Researcher: The target is the bacterial stress response translation initiation inhibitor YciH.

Target sequence: MASRTVYSTAHGRICPRCGWPDANCQCSSNRPANEPLPSRIVAKLRMEKKGRGGKMVTVIDGLPRNDEFLKELAHELKRSCGTGGTVIGGGIELRGDLRDRLREVLAQKGFTVKG

Starting minibinder: SQYRRNQRRMRRIARLERRYERRGGRSERLFNRLYRELDDFVEDFRGDDDDDDEFYEEMFREMLADNPRDARRFVRYFRLYRRLKRLQ

Modeller: All structures and binding outcomes here are computed predictions, and none has been measured.

Researcher: The first round is E62F. The binder's Glu62, in helix 3, forms a salt bridge with the target's Arg79. Would predicted binding suffer?

Modeller: Yes, it would, and no reliable pose emerges. Phenylalanine cannot pair with arginine's positive charge, which probably explains the loss.

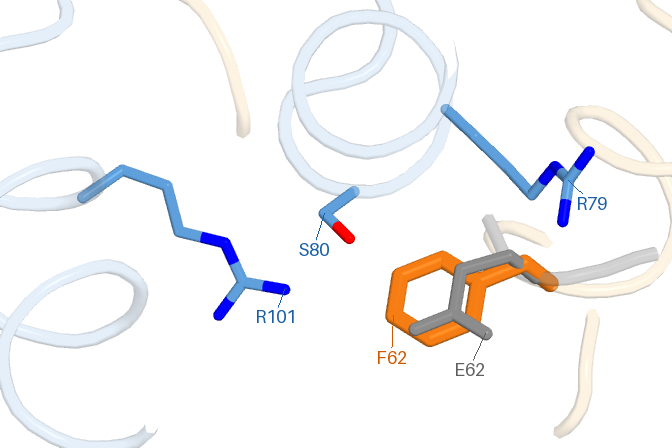
E62F near the target's Arg79, with the old side chain gray, the new one orange and target residues blue. Each close-up shows one of several predicted models, with close polar atoms joined by dashes; the discussion ignores those that don't recur across predictions.

Researcher: The binder's Phe45, in helix 2, rests against the target's Gly82 and Thr83. True or false: F45L weakens predicted binding.

Modeller: False; it barely shifts, so we keep phenylalanine. Leu45 makes a backbone hydrogen bond with the target's Gly84, and the binder's Gln2 gains one with the target's Asp97. A smaller hydrophobic residue seems tolerable here.

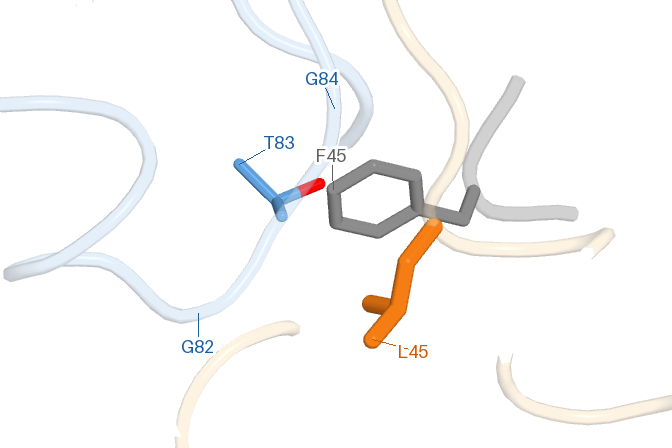
F45L beside the target's Gly82, Thr83 and Gly84.

Researcher: Next is S1N+Q2E+F55Y+M63Y. The binder's Ser1 has no stable contact, while Gln2 touches the target's Gly96 and Leu98, Phe55 its His75, Lys78 and Arg79, and Met63 its Gly82. Do we lose predicted affinity?

Modeller: Yes, it falls, and the pose becomes uncertain. Several contact residues change together, so none can be singled out.

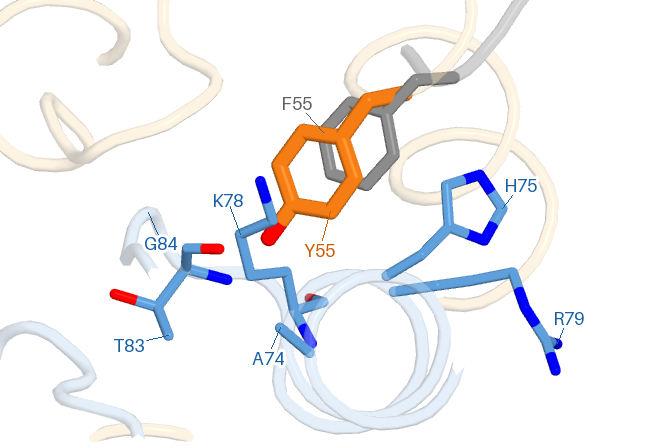
F55Y, overlaid on the earlier pose, near the target's His75, Lys78 and Arg79.

Researcher: The binder's Asn6, in helix 1, hydrogen-bonds to the backbone of the target's Gly82. Is predicted binding lost with N6Y?

Modeller: Yes, it declines, leaving no trustworthy pose. Tyrosine is probably too long and bulky to reproduce the small amide's bond.

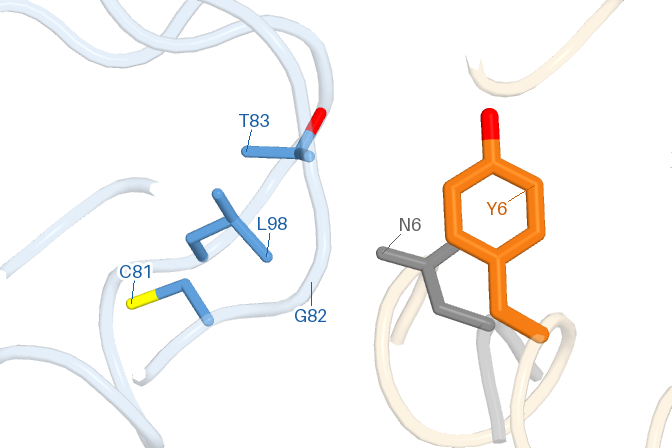
N6Y near the target's Cys81, Gly82 and Thr83.

Researcher: The binder's Phe55, in helix 3, lies against the target's His75, Lys78 and Arg79. How should F55H rank against the best design so far?

Modeller: Below it in predicted binding, with no dependable pose. Smaller and more polar, histidine likely covers the hydrocarbon stems of lysine and arginine less well.

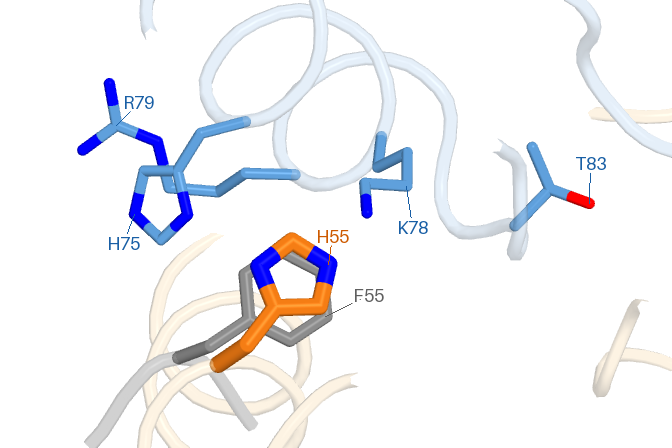
F55H beside the target's His75, Lys78 and Arg79.

Researcher: The binder's loop residue Gly47 just grazes the target's Gly84 and Gly85. If G47R were made, would predicted binding suffer?

Modeller: Yes, and the docking becomes unclear. Arginine may crowd the loop, restrict its backbone or bring positive charge too near the target's Arg95.

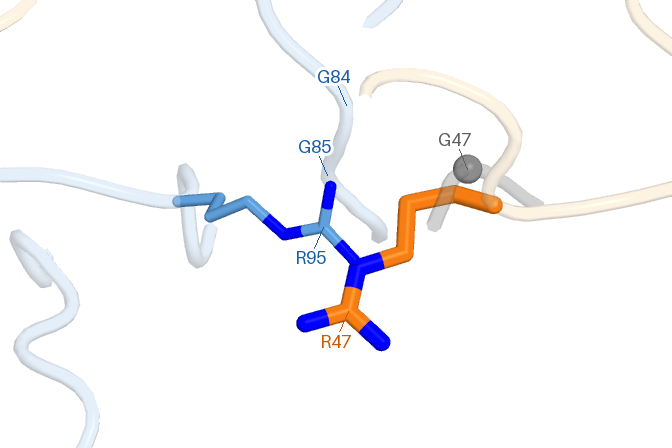
G47R near the target's Gly84, Gly85 and Arg95.

Researcher: The binder's Glu43, in helix 2, only brushes the target's Lys55 and Arg95. True or false: E43Y weakens predicted binding.

Modeller: False, it is predicted to strengthen, and we carry E43Y forward. Tyr43 packs against the target's Arg52 and Arg95 and makes hydrogen bonds involving the Arg52 backbone and Arg95. The pose shifts: the binder's Asp39 and Asp40 gain salt bridges to that Arg52, while its Gln2 and Tyr3 lose some packing and its Arg9 nears the target's like-charged Lys55. Better anchoring of helix 2 apparently outweighs those costs.

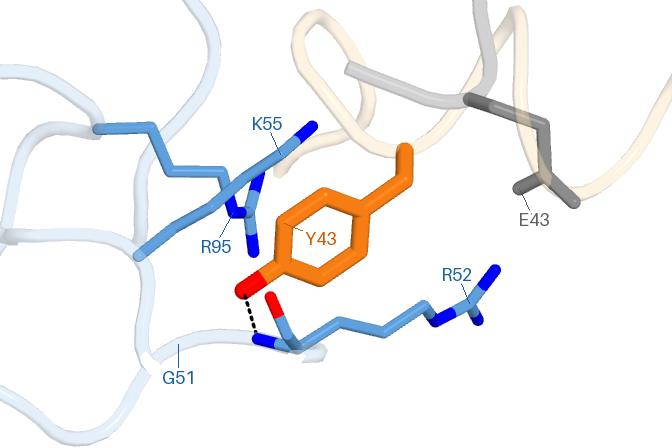
E43Y among the target's Gly51, Arg52, Lys55 and Arg95.

Researcher: If we make Y43W, replacing that tyrosine against the target's Arg52 and Arg95, do we lose predicted affinity?

Modeller: Yes, it falls, with no convincing pose. Tryptophan is larger and lacks the hydroxyl, so the site may need tyrosine's particular shape and bonding.

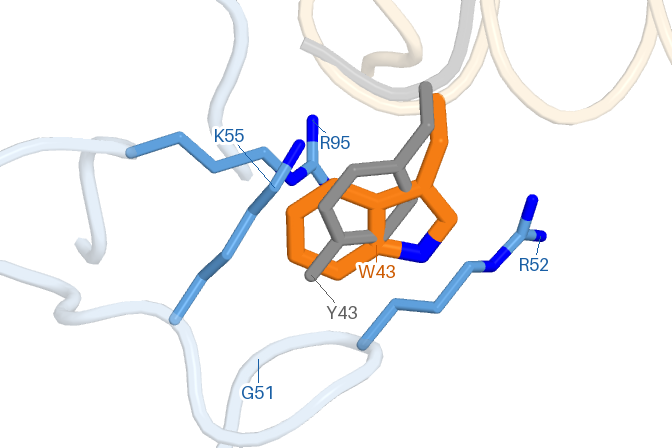
Y43W, overlaid on the earlier pose, near the target's Arg52 and Arg95.

Researcher: Now D39E+R46F+F55D+E62D. The binder's Asp39 pairs with the target's Arg52, and Glu62 with its Arg79. The binder's Phe55 covers the target's His75, Lys78 and Arg79. The binder's Arg46 makes backbone hydrogen bonds with the target's Gly85 and Arg95, and sits near the like charges of Arg52 and Arg95. Is predicted binding lost?

Modeller: Yes, it declines sharply, and no pose is reliable. Losing the Phe55 ring is a plausible cause, but the edits cannot be separated.

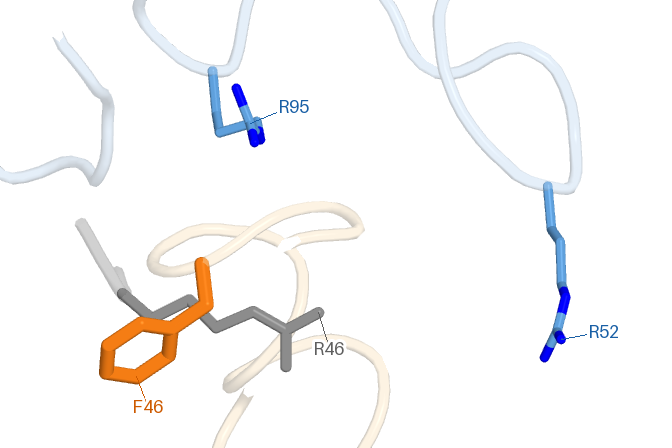
R46F near the target's Arg52 and Arg95.

Researcher: E62K changes the binder's glutamate that pairs with the target's Arg79. How should it rank against the best design so far?

Modeller: Far below it in predicted binding, without a credible pose. Attraction presumably becomes repulsion. Together with E62F, this suggests the negative charge matters.

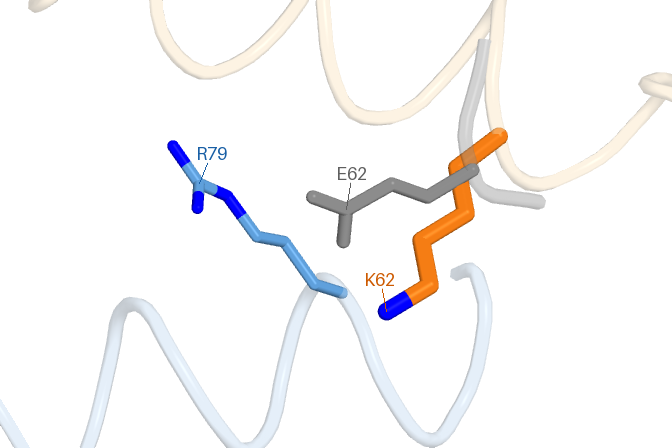
E62K, overlaid on the earlier pose, beside the target's Arg79.

Researcher: If F55G were made, removing the binder's ring from the target's His75, Lys78 and Arg79, would predicted binding suffer?

Modeller: Yes, severely, and the pose is unresolved. Glycine offers no side chain to pack and may also loosen helix 3.

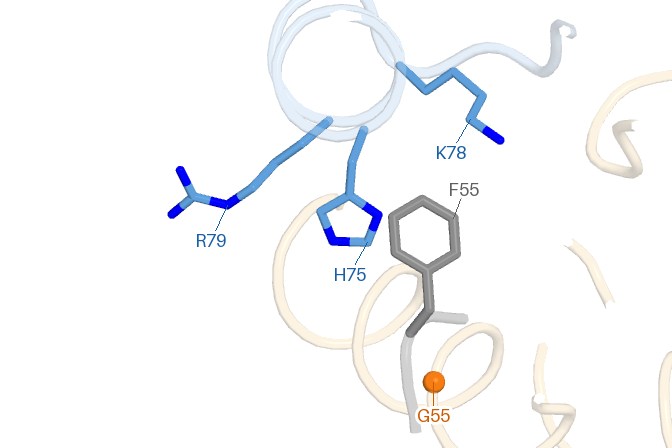
F55G near the target's His75, Lys78 and Arg79.

Researcher: The binder's Glu58, in helix 3, leans on the target's Arg79. True or false: E58Q weakens predicted binding.

Modeller: False; it hardly moves, and glutamate stays. Gln58 packs against the same arginine, so charge seems less important here than at position 62.

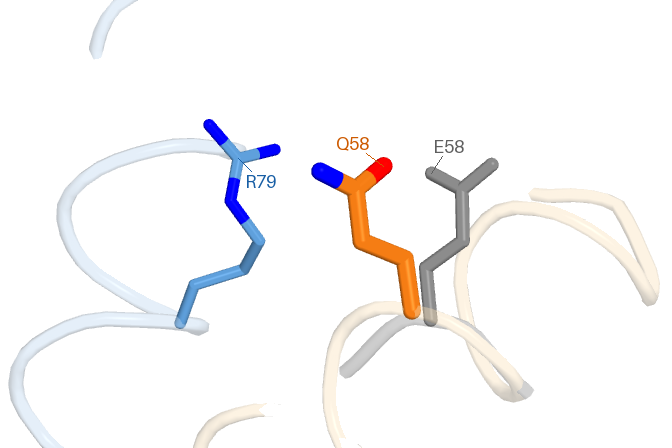
E58Q beside the target's Arg79.

Researcher: The binder's Ser27 and Asn32 have no stable contacts, while its Asp39 and Asp50 form salt bridges with the target's Arg52 and Lys71, respectively. If we make S27D+N32E+D39E+D50E, do we lose predicted affinity?

Modeller: No, we gain it in the prediction, and the whole set is kept. Yet both salt bridges disappear: Glu39 only skims the target's Arg52, and the other new residues make no lasting contact. The binder's Tyr3 gains packing on the target's Cys81 and Gly82, and its Asn6 bonds to the Gly82 backbone again, while its Tyr43 and Asp44 lose some contacts. Added negative charge may suit this basic surface, but no single edit can be credited.

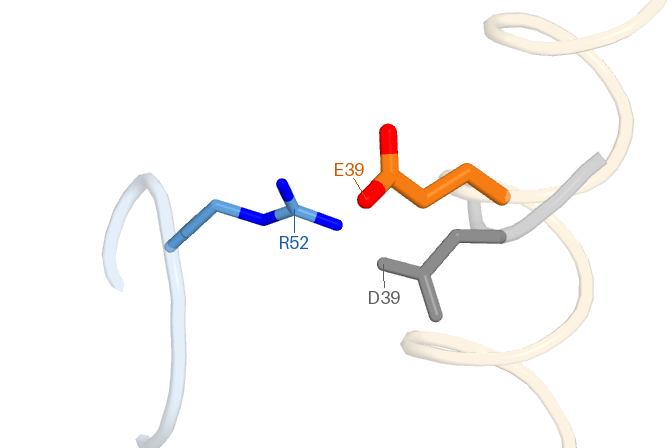
D39E near the target's Arg52.

Researcher: The binder's Asp40, in helix 2, has a salt bridge to the target's Arg52. Is predicted binding lost with D40Y?

Modeller: Yes, it declines steeply, with no dependable pose. Tyrosine removes the charge and adds bulk, likely undoing a pairing that positions the helix.

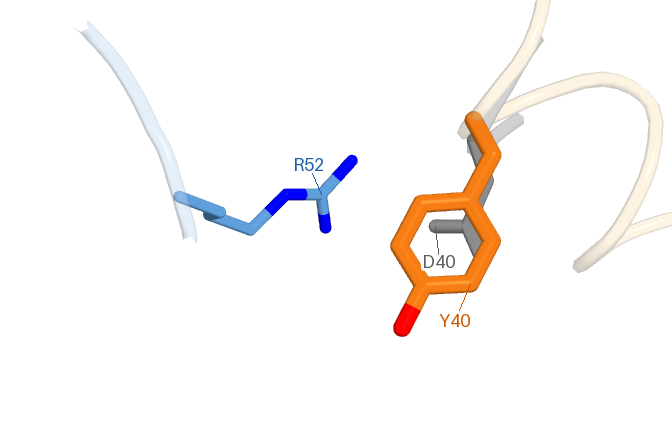
D40Y, overlaid on the earlier pose, beside the target's Arg52.

Researcher: The binder's Tyr20, in helix 1, has no stable target contact. How should Y20L rank against the best design so far?

Modeller: Above it in predicted binding, so Y20L is carried forward. Leu20 makes no stable contact either, so contacts don't explain the gain. Leucine might stabilize the binder's own helix.

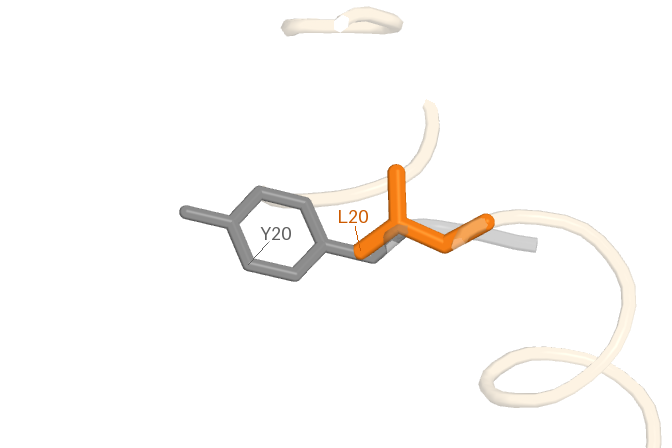
Y20L, with no target residue close enough to draw.

Researcher: The binder's Tyr43 now packs against the target's Gly51 and Arg52 and hydrogen-bonds to the Arg52 backbone. If Y43D were made, would predicted binding suffer?

Modeller: Yes, greatly. Asp43 gains a salt bridge with the target's Lys55, but the binder's Asp40, Asp44 and Phe45 lose bonds to the target's Arg52, Arg95 and Gly84, respectively. Tyrosine seems to seat this whole stretch better than glutamate, aspartate or tryptophan.

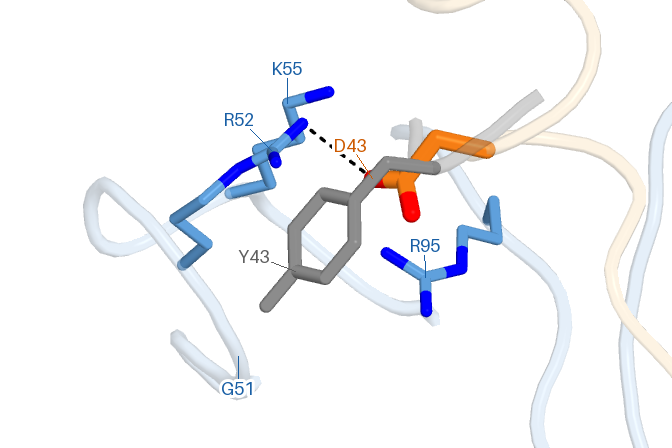
Y43D among the target's Gly51, Arg52, Lys55 and Arg95.

Researcher: The binder's Glu39 and Glu58 graze the target's Arg52 and Arg79, respectively, and its Asp40 pairs with that Arg52. Its Phe45 lies along the target's Gly82, Thr83 and Gly84, with a backbone bond to Gly84. True or false: E39I+D40S+F45E+E58H weakens predicted binding.

Modeller: True, it is predicted to be much weaker, with no clear pose. Losing the Asp40 charge and making position 45 charged are both suspects, though neither is isolated.

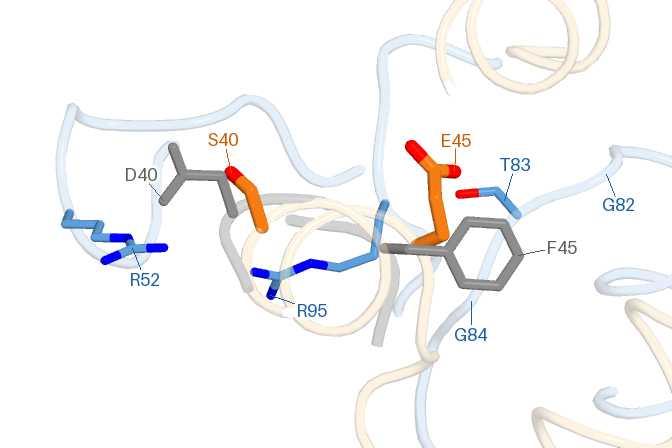
F45E and D40S, overlaid on the earlier pose, near the target's Arg52, Gly82, Thr83 and Gly84.

Researcher: The binder's Arg46, in helix 2, now has no stable contact. If we make R46M, do we lose predicted affinity?

Modeller: No, the prediction improves, and we keep R46M. Met46 only brushes the target's Arg95. The binder's Asp52 replaces its Asp49 in pairing with the target's Lys78, its Tyr56 bonds to the target's Gly85 backbone, and its Glu62 gains packing on the target's Arg79. Removing a positive charge near a basic surface may let the binder settle closer.

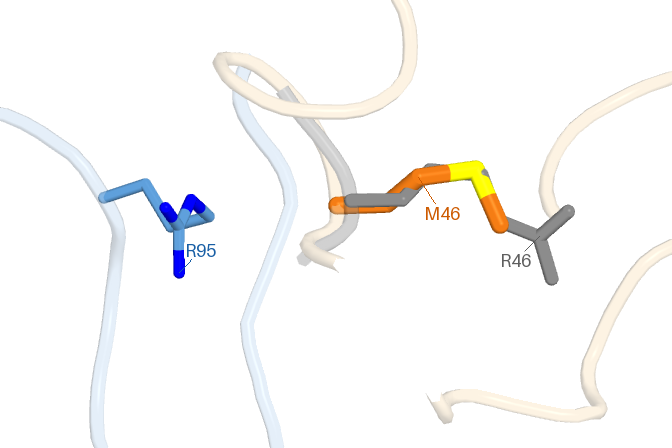
R46M near the target's Arg95.

Researcher: The binder's loop residue Asp48 lightly touches the target's Arg52. Is predicted binding lost with D48W?

Modeller: No, it's preserved, and aspartate stays. Trp48 finds no lasting contact, so this position probably contributes little.

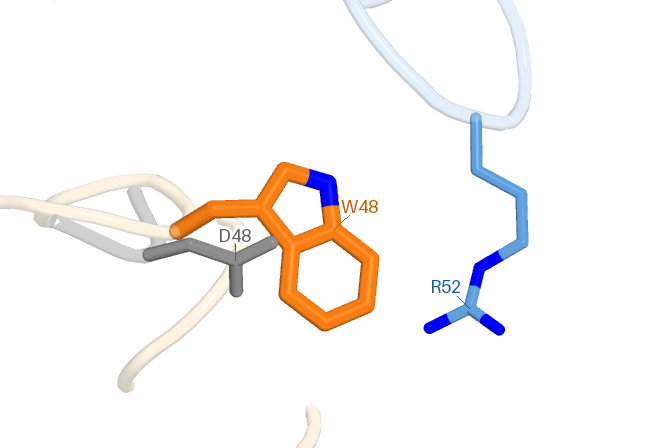
D48W near the target's Arg52.

Researcher: Which design is best overall?

Modeller: The one carrying Y20L+S27D+N32E+D39E+E43Y+R46M+D50E. It is predicted to bind far better than the start, with a well-defined interface.

Final sequence: SQYRRNQRRMRRIARLERRLERRGGRDERLFERLYRELEDFVYDFMGDDEDDDEFYEEMFREMLADNPRDARRFVRYFRLYRRLKRLQ

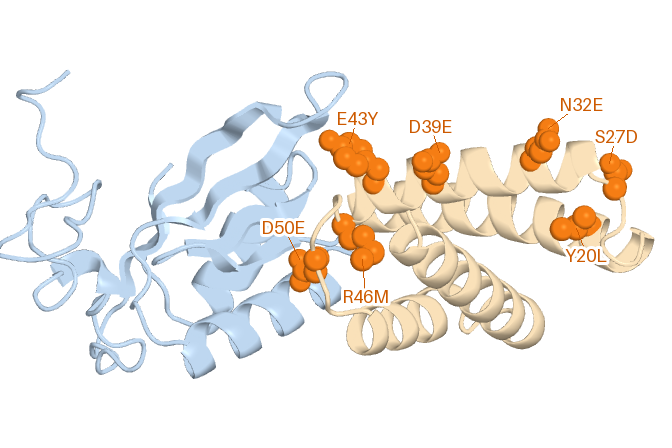
The final complex, with the target pale blue, the binder pale orange and side chains changed from the start as orange spheres.

Researcher: What does this target want from a binder?

Modeller: The predictions favor hydrophobic packing and well-placed acids against its basic surface. In the binder's helix 3, that means phenylalanine at 55 against the target's His75, Lys78 and Arg79, and glutamate at 62 pairing with Arg79. The binder's Asp52, Tyr56 and Met59 add contacts around the target's Lys78.

In helix 2, they favor tyrosine at 43 and aspartate at 40 for the target's Arg52, and methionine over arginine at 46. Along the target's stretch from Gly82 to Gly84, they favor phenylalanine or leucine at binder position 45, with the binder's Asn6 bonding to the Gly82 backbone.

They disfavor shrinking Phe55, losing the charge at 40 or 62, putting bulky residues at 6 or 47, and trading Tyr43 for an acid or tryptophan, even when the trade offers a new salt bridge.